The starting design is a 115-residue nanobody that sits against a bacterial thioredoxin mainly through its CDR3.

Target sequence: MATKKQFSNFQELLSGSELPTLVDFYAPWCGPCQVMGPILEQVNAQMKEKLRVVKINTETYPELASQYQIHALPTLVLFKGGQPIDRMEGVMQATQIVQRLQPLVSGKS

Starting nanobody: QLQLVESGGGLVQAGGSMRLSCAASRNVADFVLGWHRQAPGKQRELVAKIDSSGTDYADSVKGRFTISRDNTKNTVYLQMNSLKVEDTAVYYCAAEDLRAQIFYWGQGTQVTVSS

Folding the sequences together gives this model.
Amino acid sequence: MATKKQFSNFQELLSGSELPTLVDFYAPWCGPCQVMGPILEQVNAQMKEKLRVVKINTETYPELASQYQIHALPTLVLFKGGQPIDRMEGVMQATQIVQRLQPLVSGKS
Amino acid sequence: QLQLVESGGGLVQAGGSMRLSCAASRNVADFVLGWHRQAPGKQRELVAKIDSSGTDYADSVKGRFTISRDNTKNTVYLQMNSLKVEDTAVYYCAAEDLRAQIFYWGQGTQVTVSS
């Protein structure tokens, strides 16, 4: 799982996979964000064929953070079809994340 | 949910002073409050923070900047004196809830120091 990714267009990133994308908006200086790292590895392992996990450094991409109104860290946003469909702020446990996301990614939409 | 709104930024001459304010939407007495800044082409850096144990400052601003808070107004301030051109940046108010493990920041206010 990449912790920082260079790319020229966020929409190209989202469209590069048929799977829904869980985006972790974080900052390197953010203590709670570091706690989220291992948790997201567990989520990724449990949902690998149903979900893609991507991390976005808000220091590198401040315009993107502003576009999605990211005012708290860490913030997870689930994208499906290029659109944000769910949002979670603050540290959550892997089981809570999986339980919340399972019905959203298991579907035919 | 916590919203932070910065105010007080603008244009100021080198050597001048400016005070930034940040209003929180609810009680932040138990939070770590702070100010960060991001200059053009630079990474965001911590400028000052204040919590129950005291204050801390970046070396580049020590002696010139003072962070303070008014808990009755849920407001944190940054008094900036002896401003230099290199202090030009967008300044962001920040609040960290250590118990909830969440970090909030505002949308920022521009400070421009001209020579």

Numbering runs sequentially along each chain rather than by an antibody scheme. Binder residues Gln101, Phe103 and Trp105 make backbone-to-backbone hydrogen bonds with target loop residues Val91, Leu73 and His71, respectively. Between these anchors, Ile102 lies against the target's Ala72, Glu89 and Gly90. The target's Trp29 meets Phe103, Trp105 and framework Arg44, which also reaches target Glu59. All structures and binding effects here are computed, not measured. Each mutant is built from, and compared with, the best design so far, which I call the reference.

The first mutant combines Q101M and Y104T. Gln101 rests on target Val91, and Tyr104 on target Ala72. The predicted binding outlook is negative, so the reference stays. The mutant has no reliable pose to explain why, though threonine may be too short to cover Ala72 as a ring does.

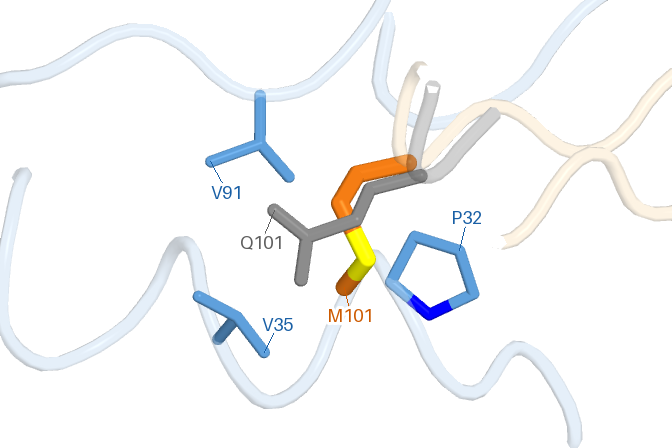
Q101M near target Pro32, Val35 and Val91, with the old side chain gray, the new one orange and target residues blue. Each close-up shows one of several predicted models, with close polar atoms joined by dashes; the text counts only contacts that most of the models share.

Next come Q101L and I102K, replacing the glutamine on target Val91 and the isoleucine on target Ala72, Glu89 and Gly90. Binding drops, per the model, and neither mutation is kept. The new contacts are uncertain, but putting a charge where a hydrocarbon side chain used to fit is a plausible cost.

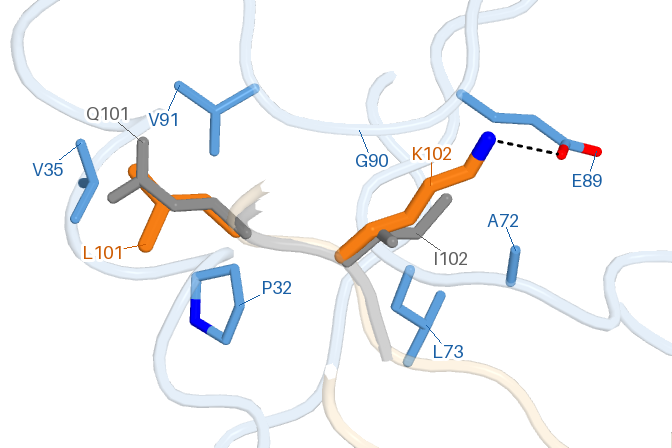
I102K and Q101L, with target Ala72, Glu89, Gly90 and Val91.

A100R changes a residue with no steady target contact, while F103M replaces the ring against target Trp29. With both present, the binder's hold is predicted to tighten, and this becomes the reference. Met103 keeps the Trp29 contact and the backbone bond to Leu73, and also reaches target Cys30. Arg100 only grazes target Glu89 and Val91. Flexible methionine may fit beside Trp29 more easily than a rigid ring, although either mutation could be responsible.

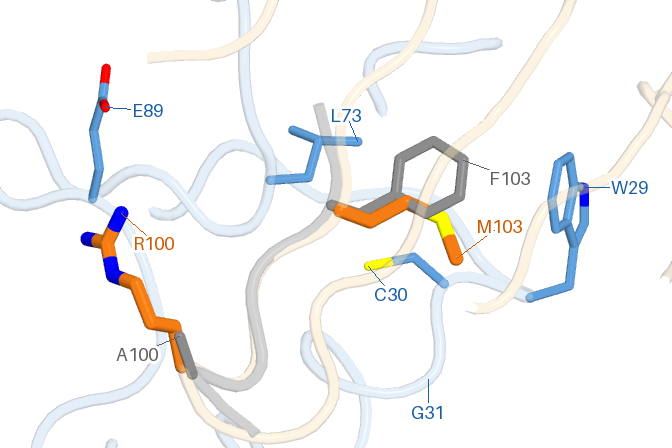
F103M and A100R, with target Trp29, Cys30, Leu73 and Glu89.

E96M replaces the glutamate lying against target Pro32, and I102H the isoleucine over target Ala72, Glu89 and Gly90. If these are made, the binder is expected to bind far worse, so both are dropped. No dependable pose emerges. Histidine's polar ring may be a poor substitute for an aliphatic side chain here.

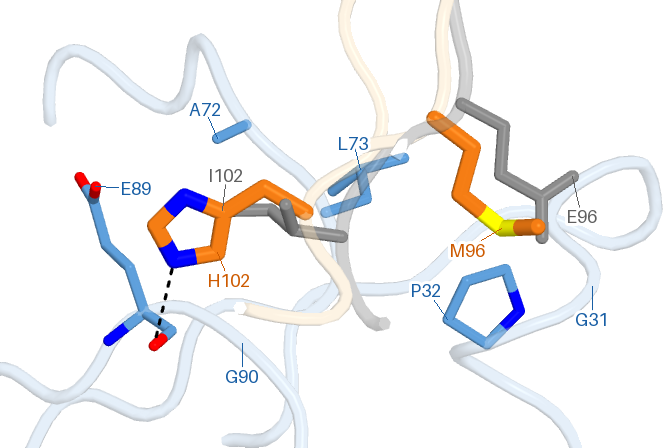
I102H and E96M, with target Pro32, Ala72, Glu89 and Gly90.

E96L, Q101L and I102V alter the residues on target Pro32, Val91 and the Ala72 patch, respectively. The prediction flags little change in affinity, and the reference stands. Both leucines keep their predecessors' contacts, while Val102 retains only Gly90. Binder Gln38 gains a hydrogen bond to target Glu59 and Arg100 a backbone bond to Val91, but Met103 loses Cys30. The gains and losses may roughly cancel.

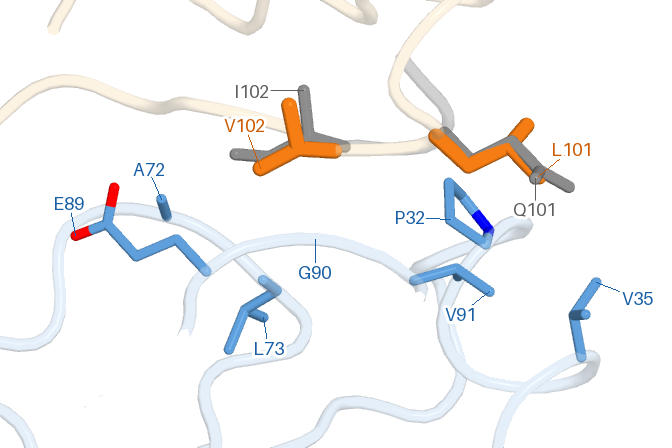
Q101L and I102V, with target Pro32, Ala72, Gly90 and Val91.

E96L now comes with I102Y, again changing the side chains on target Pro32 and the Ala72 patch. The computed outlook is strongly negative, and the pair is discarded. There is no trustworthy pose, but since Leu96 is tolerated in the previous mutant, tyrosine's bulk at 102 is the likelier problem.

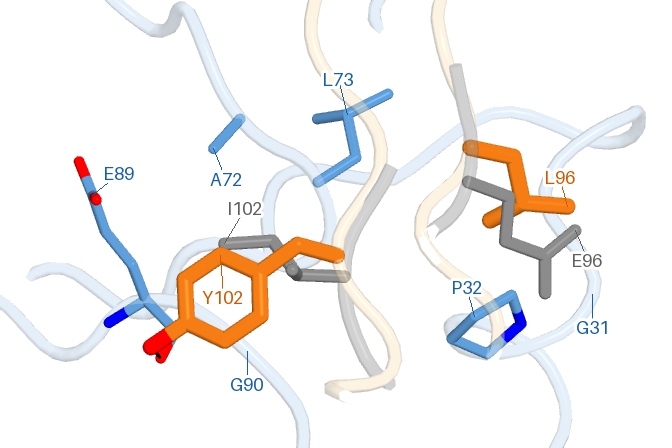
I102Y and E96L, with target Pro32, Ala72, Leu73 and Gly90.

E96F puts a ring in place of the glutamate on target Pro32, and M103Q replaces the methionine touching target Trp29 and Cys30. Modelled binding falls sharply, leaving the reference unchanged. The binder cannot be placed with confidence. Glutamine is about as long as methionine, but its amide may suit this nonpolar surface poorly; Phe96 could also be too large.

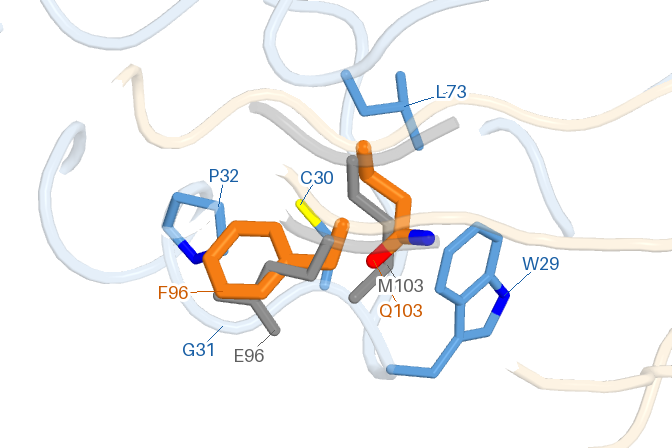
M103Q and E96F, with target Trp29, Cys30, Pro32 and Leu73.

D30G changes a binder CDR1 residue with no steady target contact, and I102L moves the branch of the side chain on target Ala72, Glu89 and Gly90. Provided both are present, the predicted hold tightens, and both carry forward. Leu102 keeps those partners and adds target Leu73, while Gly30 stays off the interface. Arg100 now forms a salt bridge with Glu89 and a backbone bond with Val91, though binder His36 loses its Trp29 contact and Arg44 a hydrogen bond to Glu59. Leucine probably fills the site more fully, but an indirect effect of Gly30 cannot be excluded.

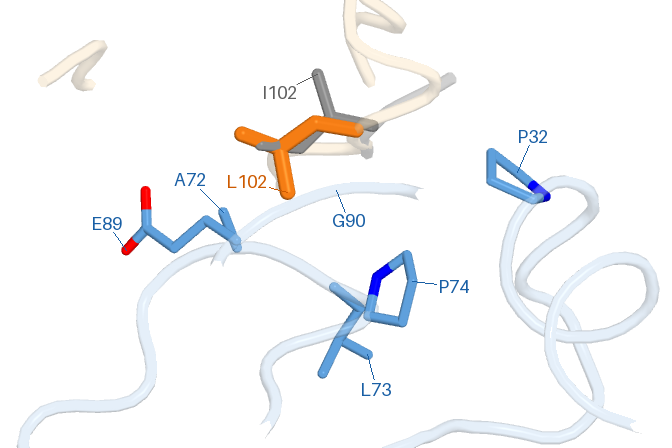
I102L, with target Ala72, Leu73, Pro74, Glu89 and Gly90.

Q101M replaces a glutamine now resting on target Pro32 and Val91, and L102K the leucine that reaches Leu73. With these mutations, the binder is predicted to bind far worse, and neither is kept. Met101 touches target Val35 and Val91 and bonds to the latter's backbone. Lys102 makes a salt bridge with Glu89 but gives up Ala72 and Leu73, while Arg100 loses both its bridge and its backbone bond. The new charge pair seems merely to displace an existing one, at the expense of hydrophobic packing.

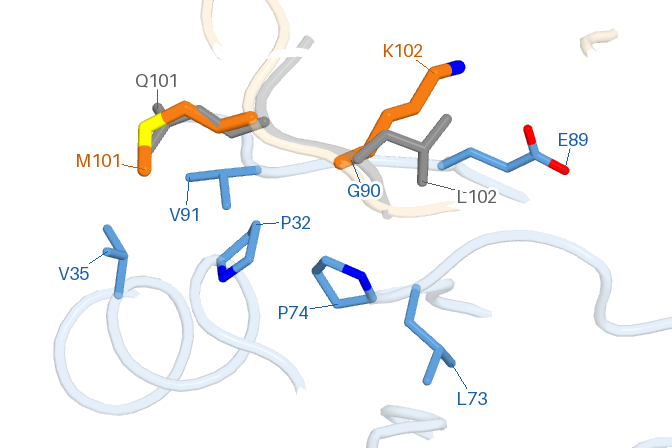
L102K and Q101M, with target Val35, Leu73, Glu89 and Val91.

E96K, R100Y and Y104S change the glutamate on target Pro32, the arginine paired with target Glu89 and the tyrosine on target Ala72. The model flags an affinity loss, so the reference stays. Lys96 still meets Pro32. Tyr100 keeps the backbone bond to Val91 but cannot form the salt bridge, and Ser104 only brushes His71 and Ala72. The missing charge pair and thinner packing could both contribute.

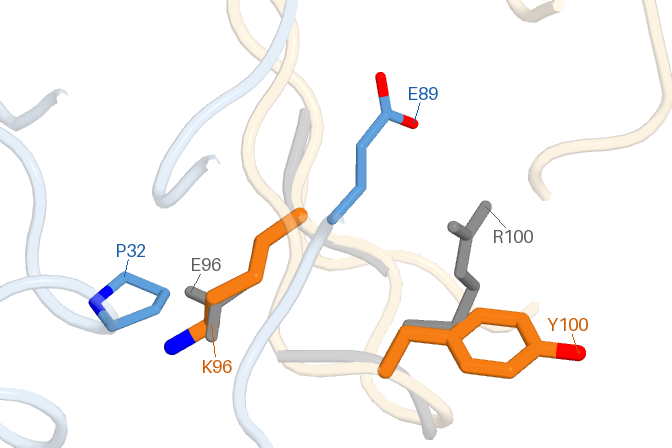
R100Y and E96K, with target Pro32 and Glu89.

L102V shortens the side chain spanning target Ala72, Leu73, Glu89 and Gly90, and M103I replaces the one on target Trp29 and Cys30. The predicted outlook is neutral, and the reference is retained. Val102 touches only Gly90, and Arg100 loses its salt bridge. However, Ile103 adds target Pro32 to methionine's contacts, and Trp105 gains a backbone bond to His71, which may compensate.

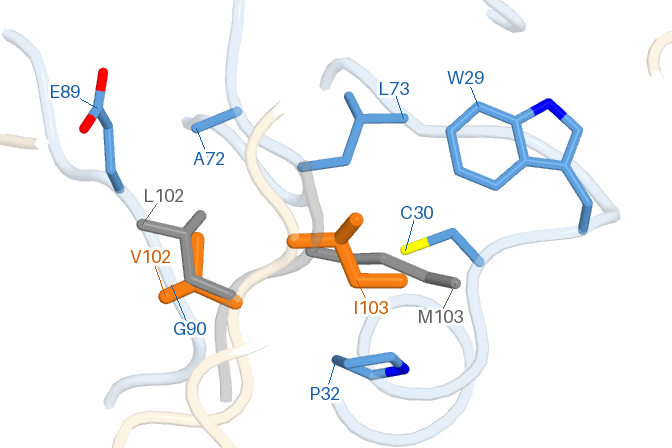
M103I and L102V, with target Trp29, Cys30, Pro32 and Gly90.

R100E reverses the charge facing target Glu89, and L102P replaces the leucine on target Ala72 and Leu73. Binding drops steeply, per the model, and both are set aside. Without a reliable pose I can only infer that glutamate repels Glu89, or that proline distorts a stretch of backbone that hydrogen bonds to the target.

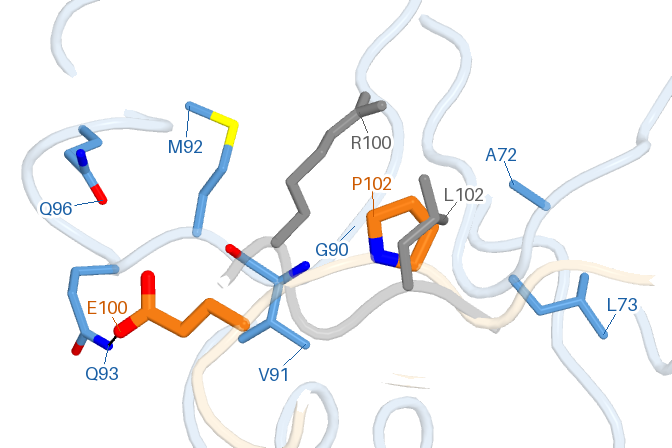
L102P and R100E, with target Ala72, Leu73, Gly90 and Val91.

E96L, Q101M and Y104F remove polar groups from side chains that touch the target at Pro32, at Pro32 and Val91, and at Ala72, respectively. With all three present, the hold is expected to tighten, making this the new reference. Each new residue keeps the same partners, so the contacts alone do not explain the gain. Those partners are nonpolar, and covering them with nonpolar groups probably costs less in lost hydration. No single mutation can take the credit.

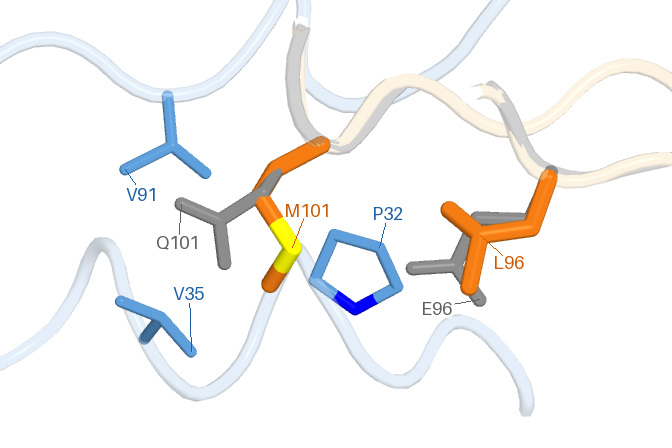
Q101M and E96L, with target Pro32, Val35 and Val91.

L96W, M101Y and L102F put aromatic rings at the positions touching target Pro32, Val91 and the patch around Ala72 and Leu73. If these are made, computed binding is far worse, and the reference stands. The model finds no convincing arrangement. Larger, stiffer side chains may keep CDR3 too far from the target for the backbones to pair.

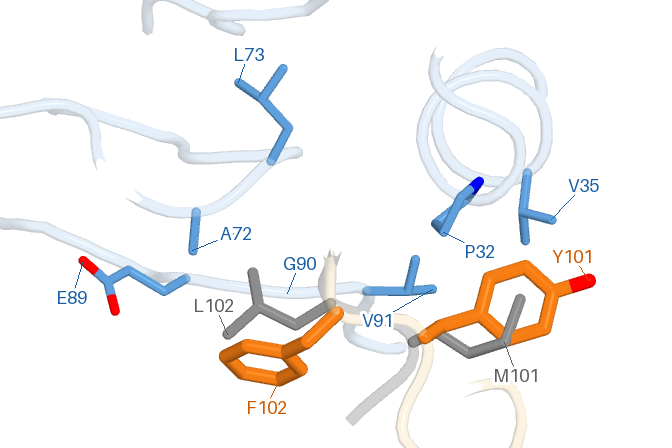
L102F and M101Y, with target Pro32, Ala72, Leu73 and Val91.

L102I and M103F restore the starting residues in place of the leucine reaching target Leu73 and the methionine on target Trp29. The prediction flags a large affinity loss, so neither is adopted. Ile102 no longer touches Leu73 and Arg100 loses its salt bridge, while Phe103 keeps methionine's contacts. Met101 and Trp105 gain backbone bonds to Val91 and His71, and Trp105 reaches target Ile70. This suggests that side-chain fit at 102 and 103 can outweigh extra hydrogen bonds.

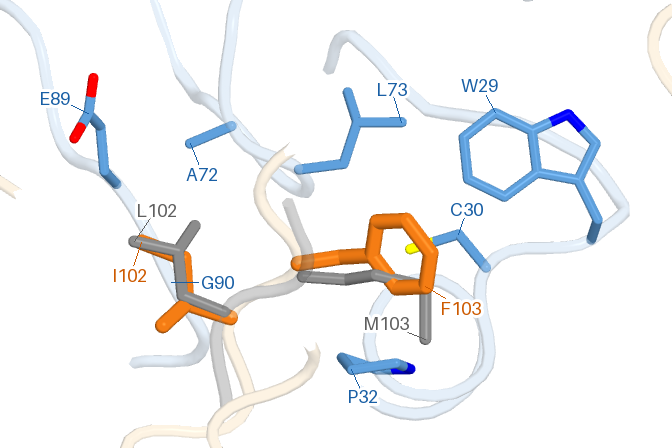
L102I and M103F, with target Trp29, Ala72, Leu73 and Glu89.

L102V and M103L change the same residues on target Leu73 and Trp29. The modelled outlook is strongly negative, and the reference stays. Val102 keeps only Gly90 and the Arg100 salt bridge goes, although Leu103 touches Trp29 and Cys30 with its backbone bond intact, and Trp105 adds Ile70. The earlier valine mutant with Ile103 shares these losses yet comes out neutral. Leucine's failure to reach Pro32 may matter, but the two mutants also come from different references.

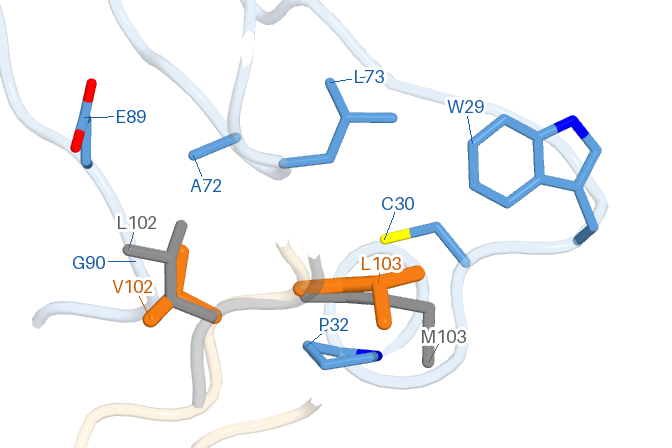
M103L and L102V, with target Trp29, Cys30, Pro32 and Gly90.

The best design overall carries D30G, E96L, A100R, Q101M, I102L, F103M and Y104F. It is predicted to bind far better than the starting nanobody, and its interface is modelled with confidence.

Final nanobody: QLQLVESGGGLVQAGGSMRLSCAASRNVAGFVLGWHRQAPGKQRELVAKIDSSGTDYADSVKGRFTISRDNTKNTVYLQMNSLKVEDTAVYYCAALDLRRMLMFWGQGTQVTVSS

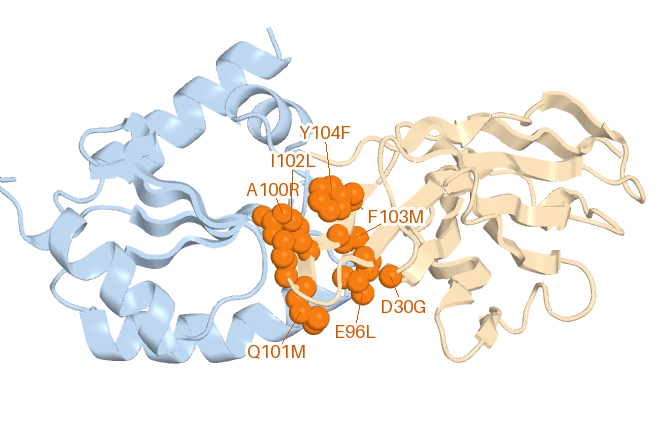
The whole final complex, with the target pale blue, the binder pale orange and the side chains that differ from the start as orange spheres.

For this thioredoxin, the predictions favor a CDR3 whose backbone pairs with target Leu73 and Val91, surrounded by mostly medium-sized hydrophobic side chains. Binder position 102 looks the most demanding. Leucine spans target Ala72, Leu73, Glu89 and Gly90, valine at best breaks even, and every mutant with lysine, histidine, proline or an aromatic residue there fares worse, though always alongside other mutations. At 103, methionine is favored against target Trp29, with isoleucine a possible alternative. Framework His36, Arg44 and Trp105 complete the packing around Trp29, and Arg44 pairs with target Glu59.

Around that core, the predictions favor arginine at 100 facing target Glu89, and the combination of Leu96, Met101 and Phe104 over target Pro32, Val91 and Ala72. They disfavor the combinations that bring aromatic bulk to 96 or 101, an acid to 100, a polar amide to 103 or a small polar side chain to 104.